Client: The target is a PIN domain-containing protein from Cyanophyceae: MDNKPPIKVIIDTNLWISFLIGKQLAGLKYLLIEKTLVPIFSPQLLNEINLVTKRPKLQKHFSQRKVQELLELLSIIGLCIEALR

The starting nanobody, numbered sequentially along its chain, is: QVQLVESGGGLVQAGGSLRLSCAASGFNASTAMTRWYRQAPGKEREWVAAILRGTGSTYYADSVKGRFTISRDNAKNTVYLQMNSLKPEDTAVYYCNVVEPRPYGTADEYWGQGTQVTVSA

The two are predicted to dock like this:
């Protein structure tokens, strides 16, 4: 994969929540770890994921540790966009 | 200057164990991701394992699950790969890779020089 550029995508909060609930997150994480897929996001997205995943009705579907692991992974490999100074 | 130094490679019989180390200098990697890759003769480089150094979350390729364990010692800025129940197909040059996050833009990546692991039948 050395010469292929990463695929850059925008994935909203609801889709991240769907990945946390469903069975697809493990496969997605491997793409993220290898930087085959690079999410583009604003800092607000990570905060939104953190807040929404703490709603009681959602917590029965995934552990908070899974959420924190995802947030850390995104903070490392994601392309965070904000104005340059 | 950022540097990654792998060590711990060698020759071992099938069923044996080795412990690889990836020592980093020139930055504090407590918030980084460290990945291990390997490349066997005539094959493409393949991912083996990763650790998120903050949470300690670990991930493994299917071919090594249950046999390899990645771990970290953040105080020594070092990541380890404990390889147990080694098989001849594990023979490869093993490389460590560090992905260092940036506040904005693309993360920095660093690679070590590689260490040879040879598993004889």
């Amino acid at each position: 994969m050395d010469n292929k550029p990463p695929i850059k995508v925008i994935i909203d909060t609801n889709l991240w929540i769907s990945f946390l609930i469903g069975k697809q997150l493990a496969g997605l994480k491997y793409l993220l770890i290898e930087k085959t897929l690079v999410p583009i996001f604003s800092p607000q997205l990570l905060n939104e994921i953190n807040l929404v995943t703490k709603r009681p009705k959602l917590q029965k579907h995934f552990s908070q540790r899974k959420v924190q692991e995802l947030l850390e992974l995104l903070s490392i490999i994601g392309l965070c966009i904000e104005a340059l100074r | 200057q950022v540097q990654l130094v792998e060590s711990g490679g060698g020759l071992v019989q099938a069923g044996g164990s080795l412990r690889l180390s990836c020592a980093a200098s020139g930055f504090n990697a407590s918030t980084a991701m460290t990945r291990w890759y390997r490349q066997a003769p005539g094959k493409e480089r393949e991912w083996v394992a990763a650790i998120l150094r903050g949470t300690g979350s670990t991930y493994y390729a299917d071919s090594v699950k249950g046999r390899f364990t990645i771990s970290r010692d953040n105080a020594k800025n070092t990541v380890y790969l404990q390889m147990n129940s080694l098989k001849p197909e594990d023979t490869a040059v093993y490389y460590c890779n560090v992905v260092e996050p940036r506040p904005y833009g693309t993360a920095d990546e660093y690679w070590g020089q590689g260490t040879q692991v040879t598993v004889s039948a």

Consultant: All structures and binding effects here are computed estimates that experiments would need to confirm.

Client: Would you expect the nanobody's M33R variant to bind less well than the starting design?

Consultant: Yes, the prediction is far weaker binding. M33, in CDR1, rests against the target's I33 and I76, and with arginine the complex cannot be modelled reliably. A charge is probably costly in this hydrophobic patch.

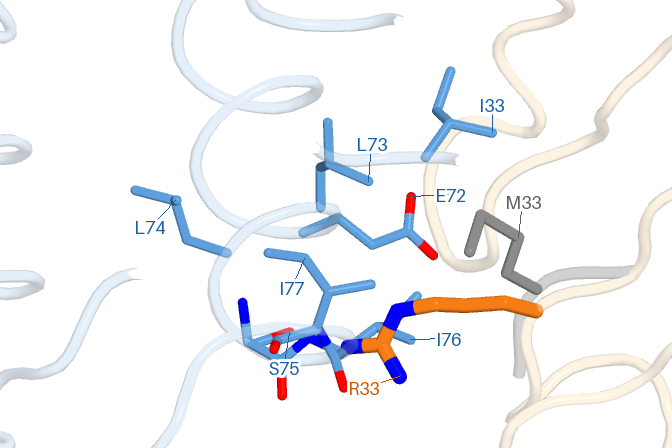
M33R laid onto the starting pose near target I33 and I76, with the old side chain gray, the new one orange and target residues blue. The close-ups each come from a single predicted structure, whose polar contacts are dashed; the text goes by what most predictions agree on, which may be fewer bonds.

Client: Is the G54Y variant predicted to be a tighter or a looser binder?

Consultant: Looser. This CDR2 position keeps its backbone hydrogen bond to the target's E72, and tyrosine adds side-chain contact there. However, binder M33 leaves target I33 as other contacts form, so the ring may unsettle the fit.

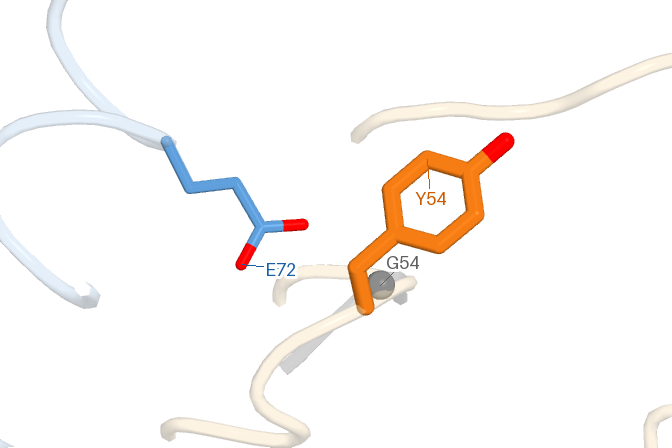
G54Y beside target E72.

Client: Does G56D leave predicted binding unchanged?

Consultant: No, it drops steeply. G56, in CDR2, only grazes the target's R65, and aspartate finds no lasting partner, despite that positive charge nearby. Binder M33 also trades target I33 for I77, suggesting a shifted fit.

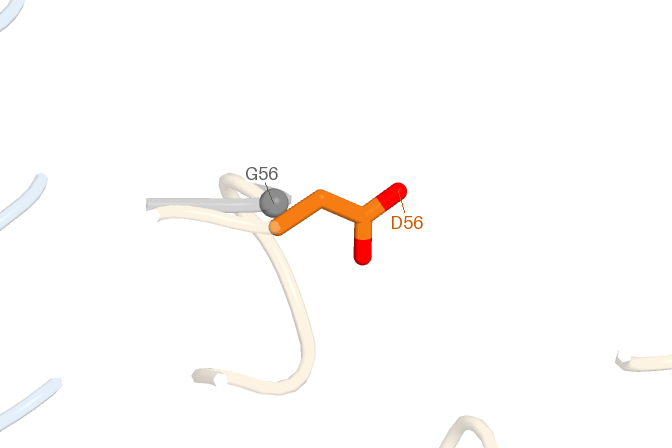
G56D, with no target residue close enough to draw.

Client: Is weaker binding predicted for G56K?

Consultant: Yes, it is predicted to be much weaker. Lysine finds no lasting partner either, and binder M33 shifts the same way. Since opposite charges both fare badly, I infer that the loop depends on glycine's small size or backbone freedom.

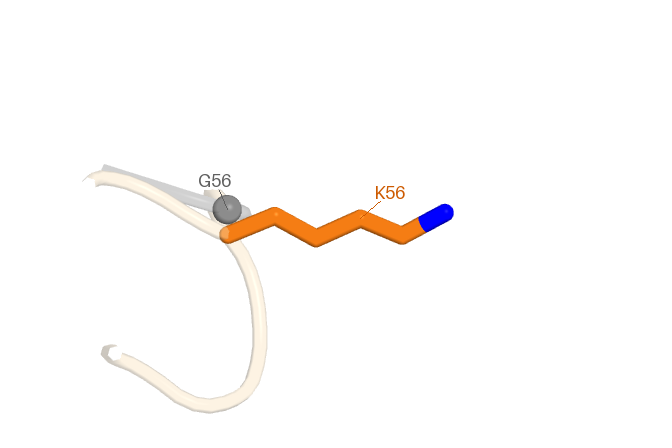
G56K, with no target residue within drawing range.

Client: Is the R53K variant modelled as tighter or looser?

Consultant: Far looser. R53, in CDR2, hardly meets the target's E72. Lysine makes a backbone hydrogen bond to it and reaches target I76, but binder M33 loses target I33, and binder P101 loses I76. Arginine may support the loop arrangement in a way that charge alone cannot.

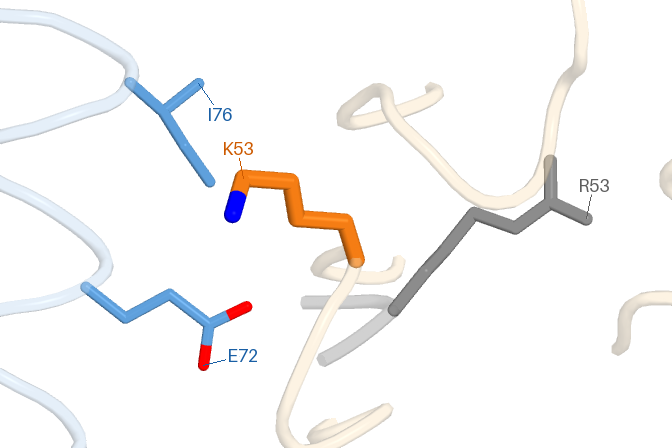
R53K with target E72 and I76.

Client: Is S57H expected to leave binding unchanged?

Consultant: Yes, essentially. Serine in CDR2 lies against the target's E69, and histidine reaches R65 too. Binder Y59 gains a hydrogen bond to E69 but leaves target K29, so the changes may cancel. The starting design remains the current lead.

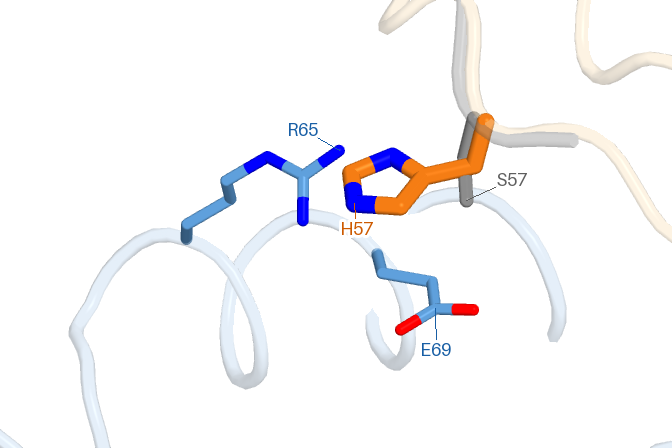
S57H with target R65 and E69.

Client: Should we expect R35N to bind less well than the current lead?

Consultant: Yes, the predicted loss is large. R35, in CDR1, lies along the target's I33 and hydrogen-bonds to its backbone. With asparagine, no dependable binding arrangement emerges. It is polar too, but probably too short to do either job.

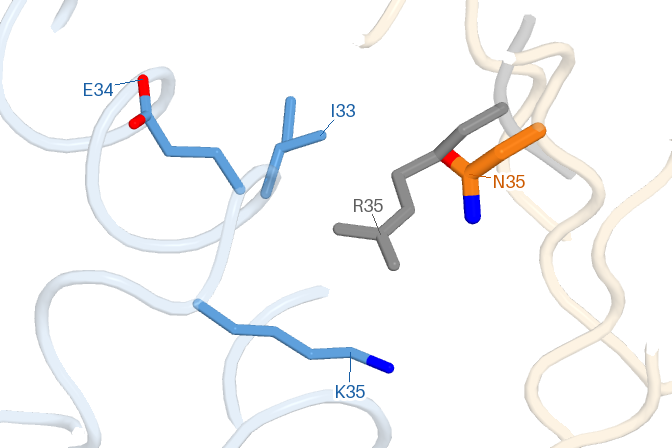
R35N near target I33, E34 and K35.

Client: Does A32S come out tighter or looser in the predictions?

Consultant: Neither; it roughly matches the current lead. Alanine and serine both just brush the target's I76 from CDR1, so the added hydroxyl seems to have little to do. The mutation is not kept.

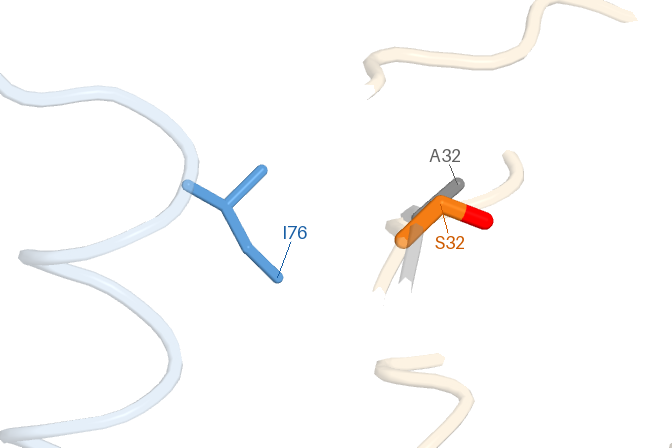
A32S beside target I76.

Client: Does computed binding stay the same with Y104H?

Consultant: No, it falls sharply. Y104, in CDR3, lies across the target's C80, I81 and E82 and hydrogen-bonds to E82. The histidine variant cannot be placed on the target with confidence. Its smaller, more polar ring presumably covers that stretch poorly.

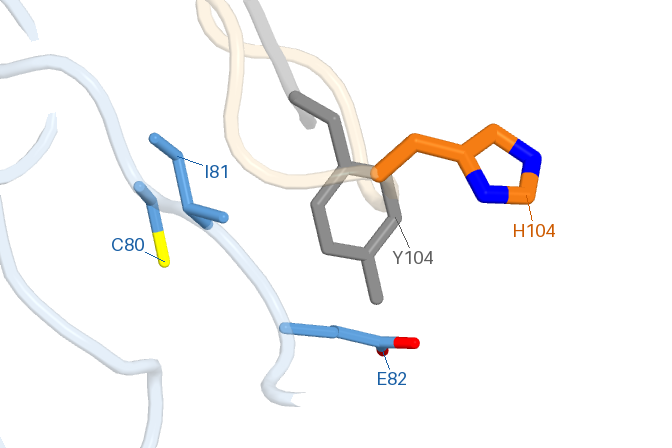
Y104H near target C80, I81 and E82.

Client: Is weaker binding expected from G105H?

Consultant: No, better binding is predicted, and this variant becomes the current lead. Glycine in CDR3 makes a backbone hydrogen bond with the target's C80. Histidine gives that up and only skims target G78 and L79, while binder V99 gains contact with target K35. The loop may settle differently, but these contacts don't clearly explain the gain.

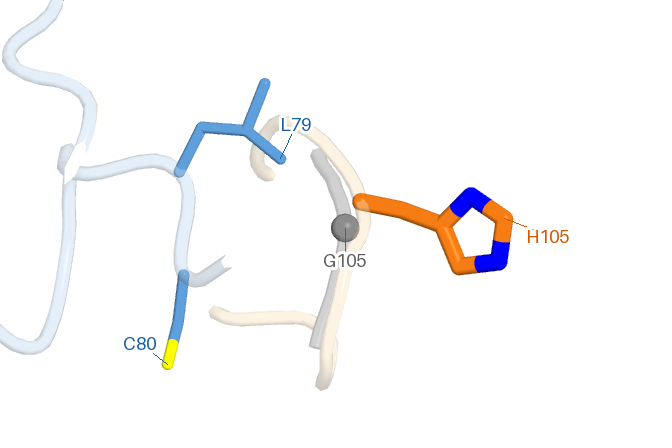
G105H with target L79 and C80.

Client: With Y59W added to that lead, is the prediction tighter or looser?

Consultant: Tighter, so the current lead now carries both G105H and Y59W. Tyrosine in CDR2 contacts the target's K29 and I33; tryptophan keeps both and extends to E69. Binder T31 also gains a hydrogen bond to target E72, and binder T55 meets target Q68. The broader ring plausibly bridges the two target helices and seats the neighbouring loops better.

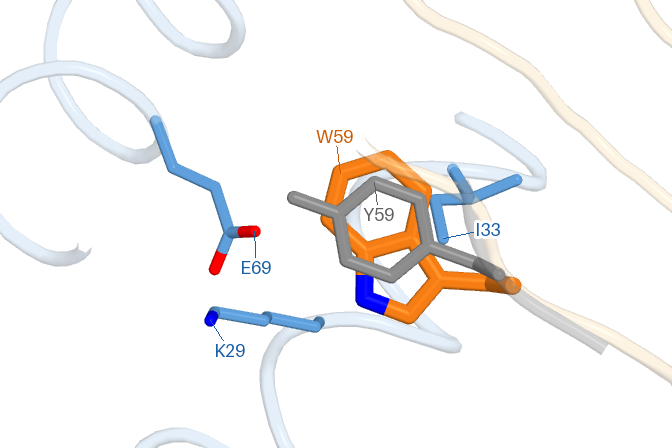
Y59W with target K29, I33 and E69.

Client: Does T106A leave predicted binding unchanged?

Consultant: Yes, about unchanged. Threonine in CDR3 leans on the target's L79, which alanine scarcely reaches. That contact apparently contributes little, and the current lead keeps threonine.

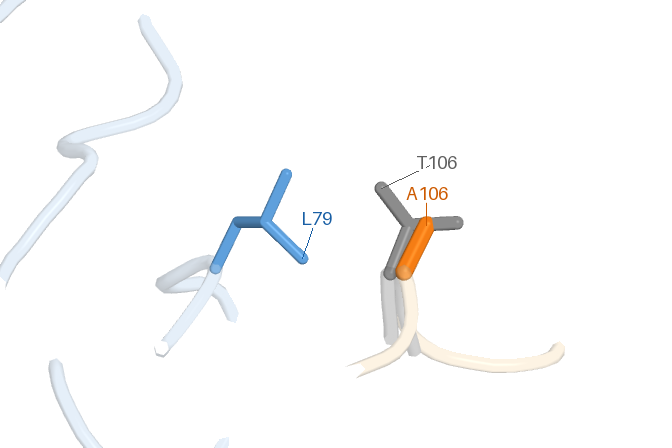
T106A beside target L79.

Client: Would you expect the S57L variant to bind less well?

Consultant: Yes, far less well. In the current lead, S57 hydrogen-bonds to the target's E69. Leucine touches E69 but cannot make that bond, and the contacts that arrived with W59 disappear. Since histidine was tolerated earlier, albeit beside Y59, polarity may matter more than size here.

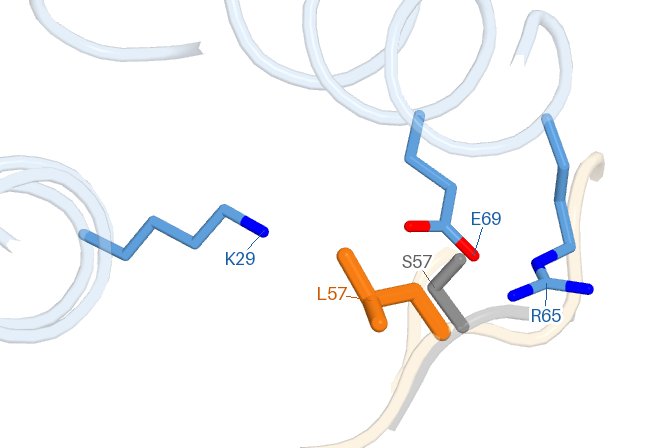
S57L among target K29, R65 and E69.

Client: Is A50G predicted to be tighter or looser?

Consultant: Much looser. A50, in CDR2, makes only glancing contact with the target's I33. Glycine loses it, and binder W59 loses target E69. That seems little for so large an effect; perhaps the methyl group steadies the strand or supports the tryptophan.

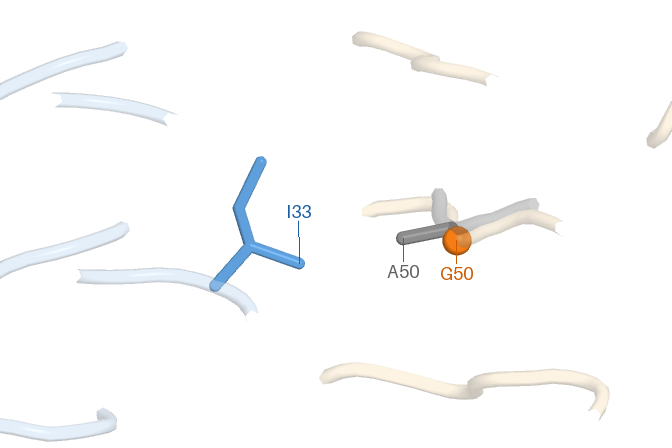
A50G beside target I33.

Client: Does H105I leave modelled binding where it is?

Consultant: No, it goes down. Histidine lightly touches the target's G78, L79 and C80, and isoleucine only L79. Binder Y104 loses target C80, and binder T106 loses L79. A branched side chain may hold CDR3 less favorably than the flat ring, so histidine stays.

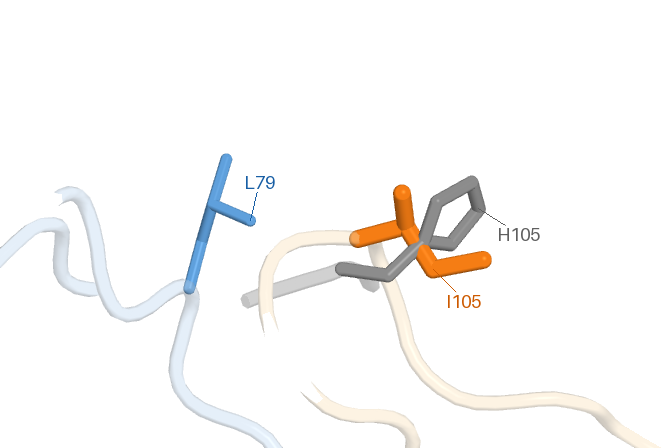
H105I beside target L79.

Client: Is weaker binding predicted with G54L?

Consultant: No, comparable binding is expected, and the current lead stands. Leucine keeps the backbone hydrogen bond to the target's E72 and adds side-chain contact, without the rearrangement seen with tyrosine. Glycine therefore seems dispensable here, though the two mutations sit in different leads.

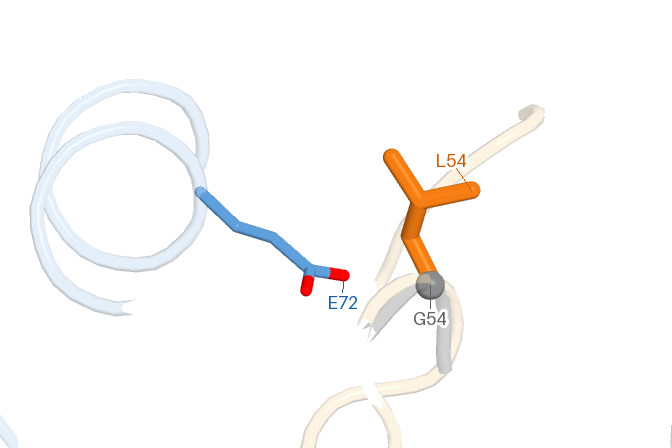
G54L beside target E72.

Client: Is the P101R variant computed to be tighter or looser?

Consultant: Looser. Proline in CDR3 sits against the target's I76. Arginine contacts both S75 and I76, and binder A107 gains a backbone hydrogen bond to target K35, but the contacts that came with W59 vanish. Proline's rigidity may help hold the overall fit.

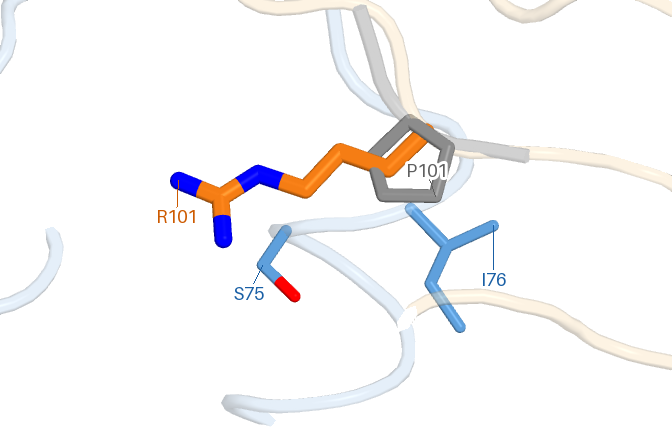
P101R with target S75 and I76.

Client: Is T55Y predicted to leave binding unchanged?

Consultant: No, it declines steeply. T55, in CDR2, touches the target's Q68 and hydrogen-bonds to E72 through both backbone and side chain. Tyrosine spreads over target R65, Q68 and E69 but keeps only the backbone bond. Binder T31 and Y37 also lose their hydrogen bonds to target E72 and E34, respectively. The extra surface apparently cannot replace a well-placed hydroxyl.

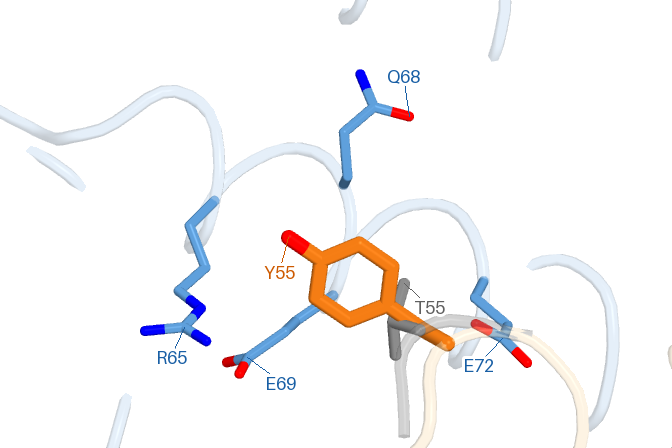
T55Y with target R65, Q68, E69 and E72.

Client: Which design is best overall?

Consultant: The one carrying Y59W and G105H, which is predicted to bind better than the start, with a confidently modelled interface: QVQLVESGGGLVQAGGSLRLSCAASGFNASTAMTRWYRQAPGKEREWVAAILRGTGSTWYADSVKGRFTISRDNAKNTVYLQMNSLKPEDTAVYYCNVVEPRPYHTADEYWGQGTQVTVSA

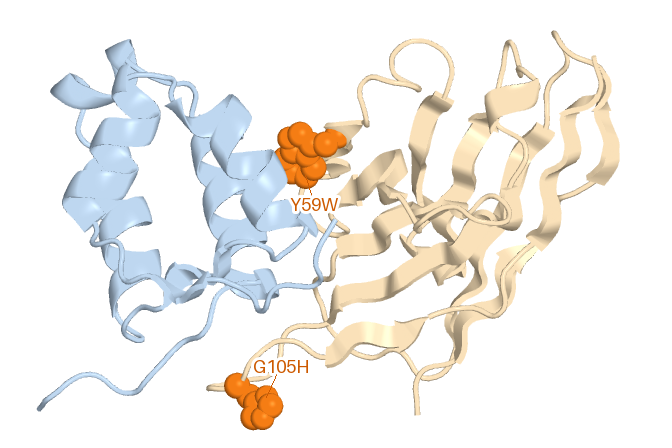
The final complex, with the target pale blue, the binder pale orange and the mutated side chains as orange spheres.

Client: What does this target want from a binder?

Consultant: The predictions favor nonpolar cover for the target's I33, L73 and I76, supplied by binder M33, W47, L52, V99 and P101, with a broad aromatic at binder position 59 spanning target K29, I33 and E69.

Around that patch they favor well-placed polar groups: binder R35 reaching the backbone of target I33, and the small hydroxyl side chains of binder T55 and S57 meeting target E72 and E69. Binder T31 and the backbone at 54 also bond to E72, while binder Y37 pairs with target E34 and binder E109 with target K35, though mutations don't test T31, Y37 or E109. Near the target's L79 and C80, the preference is for tyrosine at binder 104 and histidine at 105.

Binder positions 32 and 106 tolerate the small swaps tried, and 54 accepts leucine. The predictions argue against arginine at 33 or 101, a shorter side chain at 35, tyrosine at 54 or 55, and leucine at 57. They also favor keeping binder A50, R53 and G56, which hardly touch the target but may shape the loop that does.